A minibinder against the CRISPR-associated protein Cse2/CasB

An arginine on a helix of Cse2/CasB meets both acidic and aromatic side chains of the starting binder, at a site where basic residues border a patch of valine and alanine. The target is the type I-E protein from Synergistes jonesii, possibly a single domain of it, and the binder has 73 residues. All structures and binding effects here are computed, not measured.

Target sequence: MMESGNKSYELLRKTPDNVSRAVLKRCAGRHMSECTRALGAYYSIKPADVKPWQEERHFLSATLSCLWKDDERGVVHPLEECLRLVKGDCDGGGGLDRRFMALLDAAWSDDDDFFAPKLARLVRLVRSKALGYSPDFGQLYRDLCAWDSDGKYVQKRWARTYFSDNSEEKDTEKSGHSEEEEK

Starting binder: NYQEEFPEEDRPFFDEDFFEDIEELETPEDFEYFLDVFFPLISGGRRTRRTRRRQRRMRRTLRRIWRRRLRRR

That arginine is the target's R26. Initially, binder D21 forms salt bridges with it and with target R21 and K25, while the binder's third helix lies across target V19, A22 and V23. Each design is compared with the parent, the best design up to that point. Substitutions are always in the binder.

1. The first design combines R11Q and Y33F. R11 has no steady target contact, while Y33 rests against target V19 and V23 and hydrogen-bonds to the backbone of target A41. The design scores far above the start and becomes the parent. F33 keeps both valine contacts without the hydrogen bond, Q11 stays off the interface, and binder L41 now reaches target R26 and R30. A ring without a hydroxyl may suit the nonpolar patch, although either substitution could contribute.

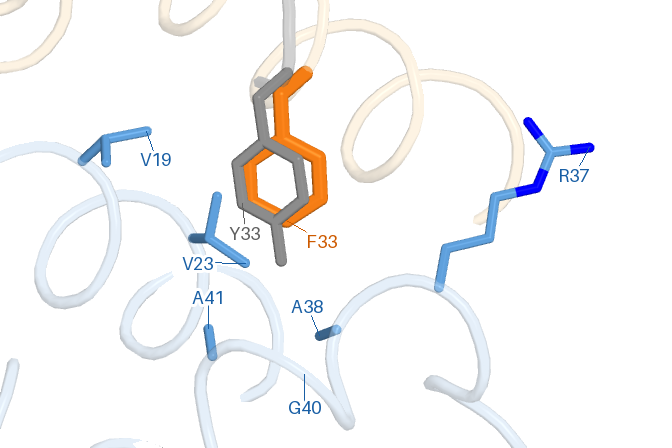
Y33F near target V19, V23 and A41, with the old side chain in gray, the new one in orange and target residues in blue. Dashes in these pictures mark polar contacts in a single prediction; only those that persist from model to model count as bonds in the text.

2. D17A, D30E and F34Q alter, respectively, a salt bridge to target K25, a contact with target V19, and a ring lying against target A22, V23 and R26. This design is far less likely to bind, by the model, which cannot place it reliably. Losing the central ring is a plausible cause, but the three effects cannot be separated.

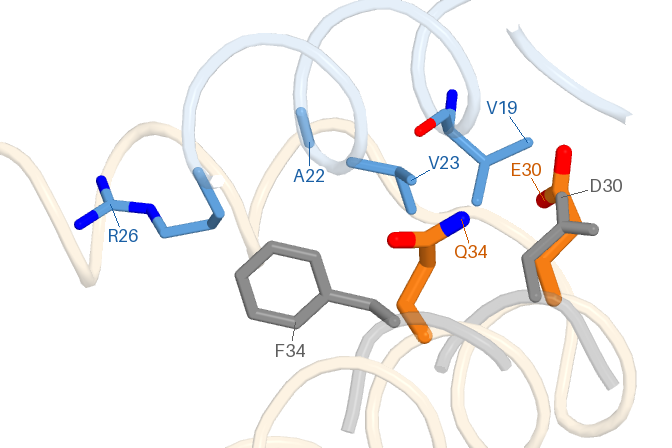
F34Q and D30E, overlaid on the parent's pose, near target V19, A22, V23 and R26.

3. E24D shortens an acid that touches target N18 and pairs with target R21 and K69. Predicted binding is essentially unchanged, and the parent stays. D24 keeps N18 and K69, gives up R21 and adds a backbone hydrogen bond with N18, apparently an even trade.

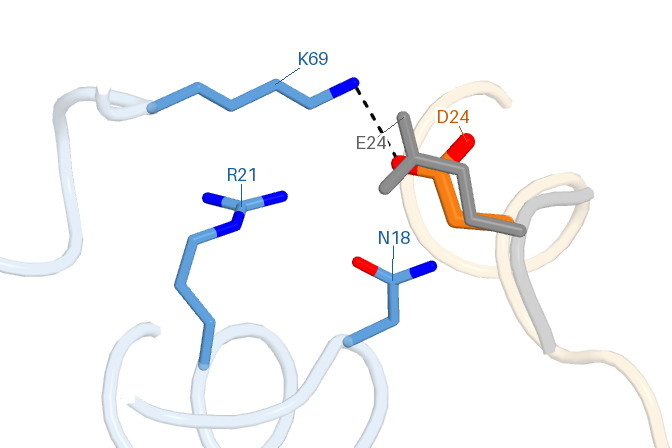
E24D beside target N18, R21 and K69.

4. L25Q replaces a loop leucine that leans against target V19. The design scores far below the parent. Q25 still touches V19, and binder F18 and D21 even gain contacts. The likely cost is chemical: a polar amide makes a poorer cover for a valine than a hydrocarbon side chain does.

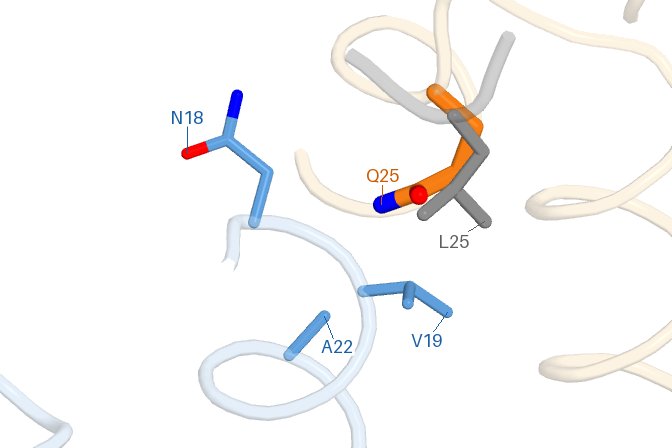
L25Q near target N18, V19 and A22.

5. E24N, P40E and L41Y come together. In the parent, E24 pairs with target R21 and K69, P40 touches target R37, and L41 contacts target R26 and R30. The combination is predicted to impair binding. E40 gains a salt bridge to R37 and Y41 extends to target C27, but neutral N24 loses both ion pairs, and binder D15 loses its own with R26. These losses may outweigh the gains.

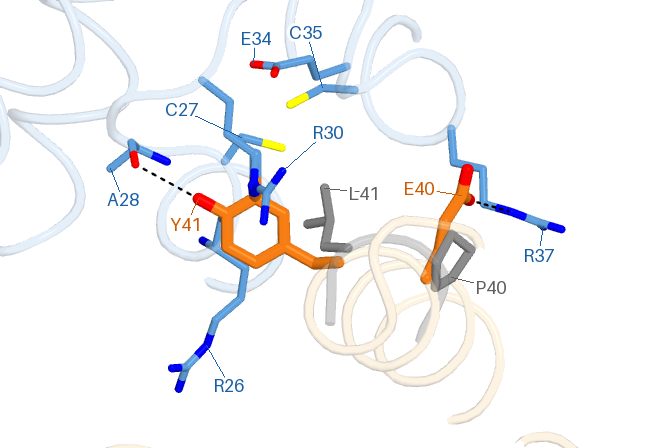
L41Y and P40E near target R26, C27, R30 and R37.

6. Q3F changes a loop residue with no steady target contact, and F33Y restores the hydroxyl to the ring against target V19 and V23. By the model, binding becomes much less likely. F3 makes no lasting contact and Y33 keeps both valines, but binder L41 loses target R26 and R30. This mirrors design 1 and suggests that the hydroxyl shifts the helix, though an effect of F3 cannot be excluded.

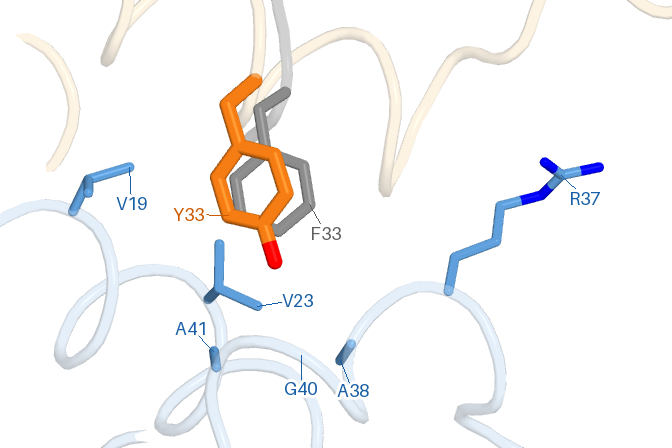
F33Y near target V19, V23 and A41.

7. D15E, E24D and P40S change a salt bridge to target R26, the acid beside target N18, R21 and K69, and a contact with target R37. Together they are predicted to improve binding, and all three pass into the new parent. E15 makes a backbone hydrogen bond with R26, D24 behaves as in design 3, and S40 only grazes R37. Binder E16 now forms backbone hydrogen bonds with target K25 and R26 and reaches target R124. Since E24D alone made no clear difference, a reseated acidic loop is a reasonable explanation, though no substitution can be credited individually.

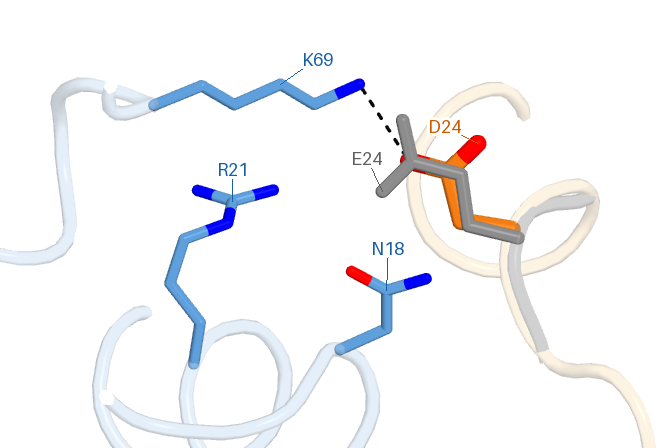
E24D with target N18, R21 and K69.

8. The next design carries E16D, D17E and R47N. E16 holds those backbone bonds and a salt bridge to target R124, D17 brushes target K25, R26 and R127, and R47 sits near the like charge of target R37. It scores below the parent. E17 pairs with K25 and N47 removes the close positive charge, but D16 has no steady contact and binder E15 loses its bond with R26. Aspartate at 16 may be too short to anchor the loop.

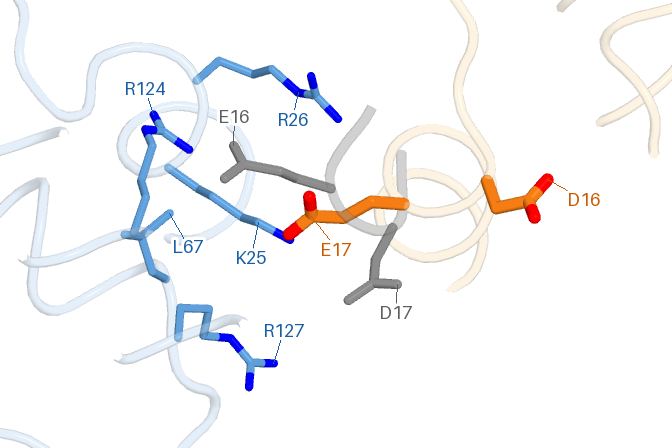
D17E and E16D near target K25, R26, R124 and R127.

9. P12Q, F33Y and S40F replace a proline away from the interface, the ring against target V19 and V23, and the serine grazing target R37. The design scores level with the parent, which is retained. Q12 makes no steady contact, F40 lies against R37, and Y33 trades V19 for a hydrogen bond to the R37 backbone. Tyrosine at 33 thus seems tolerable in some settings, perhaps when its hydroxyl finds a partner.

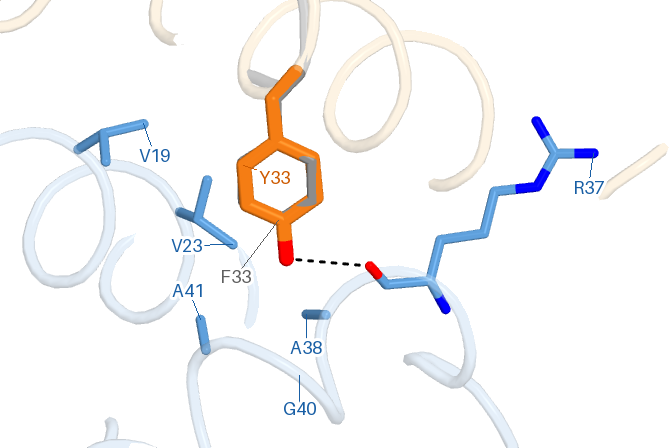
F33Y near target V19, V23 and R37.

10. R69M replaces an arginine in the binder's fourth helix that has no steady target contact. The substitution is predicted to improve binding and is carried forward. M69 does not engage the target either, so contacts offer no explanation. Less positive charge could help against a basic site, or the binder's own fold could benefit.

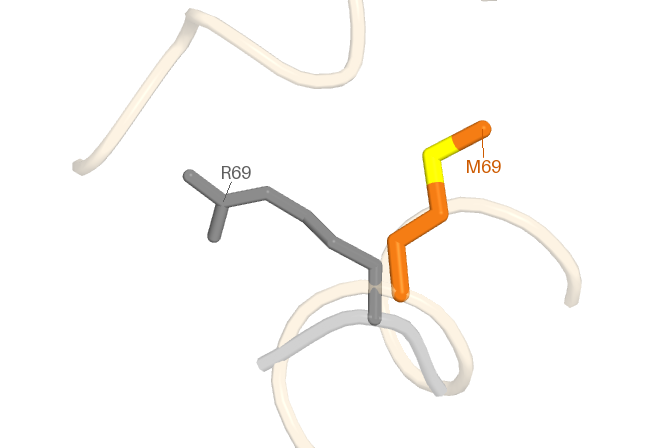
R69M, with no target residue close enough to be drawn.

11. F34N puts a small amide in place of the ring that contacts target A22, V23 and R26. The design falls far below the parent, and the model finds no reliable arrangement for the complex. This single substitution supports the suspicion from design 2: the ring probably supplies a broad nonpolar surface that an amide cannot replace.

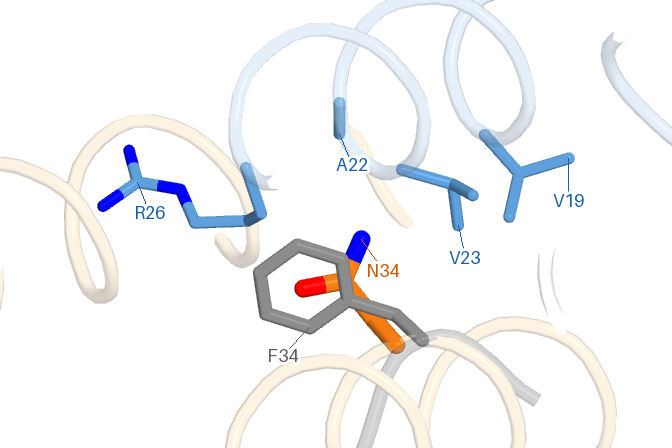
F34N, overlaid on the parent's pose, near target A22, V23 and R26.

12. F34V changes the same ring, and F38Q changes one that only skims target R26. The pair is predicted to impair binding severely. V34 reaches only target A22, and although Q38 touches R26, binder E15 and E16 lose their backbone hydrogen bonds to the target. Position 34 seems to need size as well as hydrophobicity, but F38Q may share the blame.

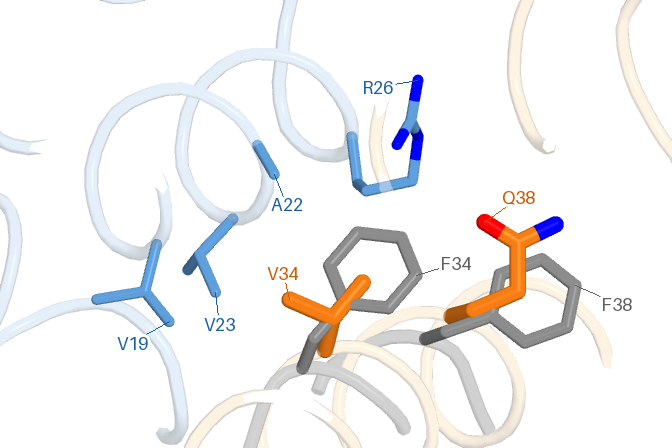
F34V and F38Q near target A22, V23 and R26.

13. F13E, D24E and S40F alter a ring without steady target contact, the acid at target N18 and K69, and the serine against target R37. The design is less likely to bind, by the model. E24 regains target R21, F40 touches R37, and E13 makes no steady contact, so the interface does not explain the decline. Both E24 and F40 have appeared without evident penalty, which hints that F13 may support the binder's fold.

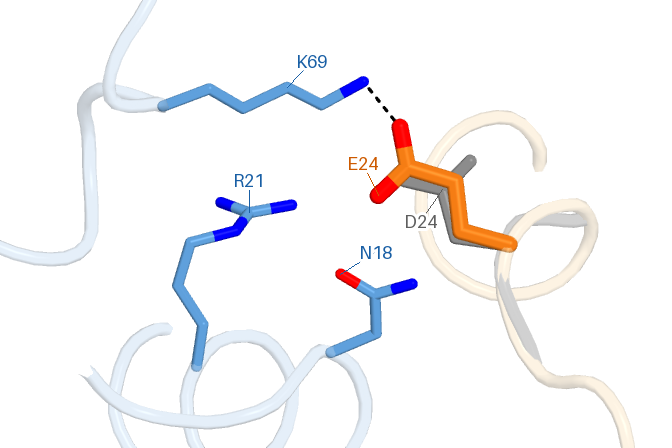
D24E beside target N18, R21 and K69.

14. D30S removes the charge from a residue touching target V19. The prediction hardly moves, and the parent is kept. S30 maintains the contact, while binder D17 loses its salt bridge to target K25. Neither that bridge nor the charge at 30 appears essential.

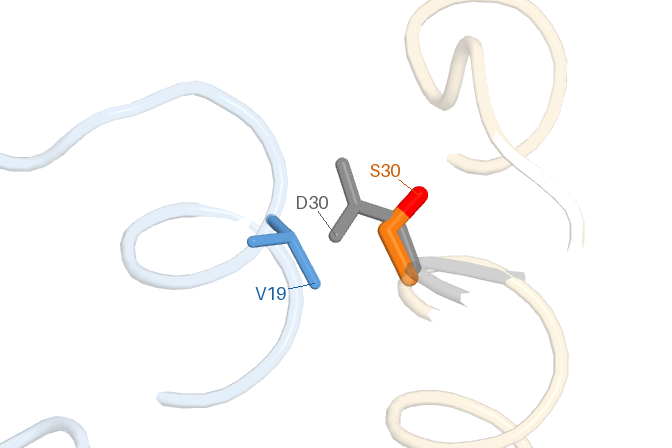
D30S beside target V19.

15. E16Q, L25K and L41V change the acid paired with target R124, the leucine against target V19, and the leucine spanning target R26, R30 and C35. The result scores far below the parent, with no dependable placement on the target. Each could hurt: Q16 cannot form a salt bridge, K25 brings charge to a nonpolar contact, and V41 has less reach. Design 4 makes the loss of binder L25 a particular suspect.

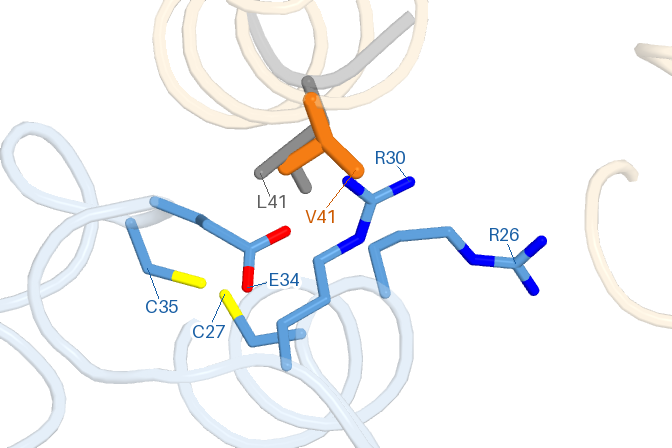
L41V, overlaid on the parent's pose, near target R26, R30 and C35.

16. F18Y adds a hydroxyl to a ring in the binder's second helix that makes only slight contact with target R26. Binding is far less likely, by the model, and the complex has no trustworthy geometry. So light a contact does not explain the loss. F18 may instead sit in the binder's core, where a hydroxyl would be costly.

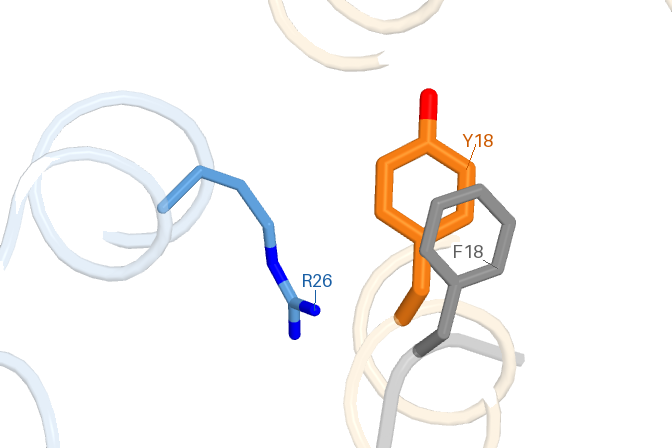
F18Y, overlaid on the parent's pose, beside target R26.

17. E15H joins F18Y, replacing the residue that makes a backbone hydrogen bond with target R26 as well as the ring grazing it. This design also scores far below the parent. Y18 lies against R26, but H15 has no steady contact, and binder E16 loses its hold on target K25, R26 and R124. F18Y alone suffices for a large predicted loss, so the effect of H15 remains uncertain.

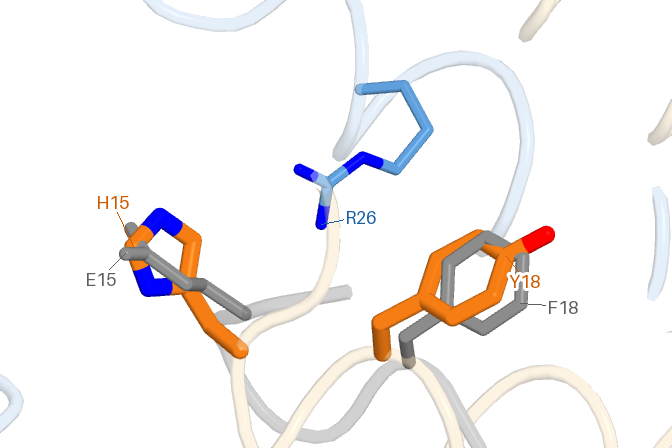
F18Y and E15H beside target R26.

The best design overall is design 10, which carries R11Q, D15E, E24D, Y33F, P40S and R69M. It scores far above the start, and its interface is predicted with confidence.

Final binder: NYQEEFPEEDQPFFEEDFFEDIEDLETPEDFEFFLDVFFSLISGGRRTRRTRRRQRRMRRTLRRIWRRMLRRR

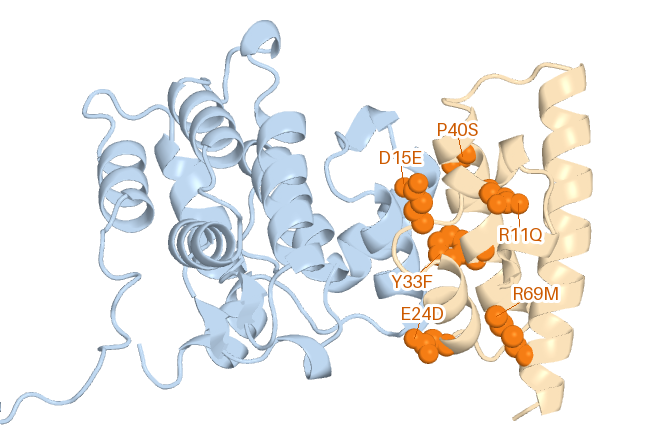
The final complex, with the target in pale blue, the binder in pale orange and side chains that differ from the start as orange spheres.

For this target, the predictions favor a nonpolar center bordered by acids. Binder F34 over target A22, V23 and R26, and binder L25 against target V19, have the clearest support. Binder F33, V37 and L41 extend that surface, with phenylalanine the safer choice at 33. Around it, the favored pattern has glutamates at binder positions 15 and 16, near target K25, R26 and R124, the untested D21 between target R21, K25 and R26, and either acid at 24 facing target K69. Position 30 accepts serine, position 40 appears flexible, and methionine is preferred to arginine at 69. The models argue against polar residues at 25 or 34, tyrosine at 18 and, less certainly, a smaller hydrophobic residue at 34 or a shortened or neutral one at 16.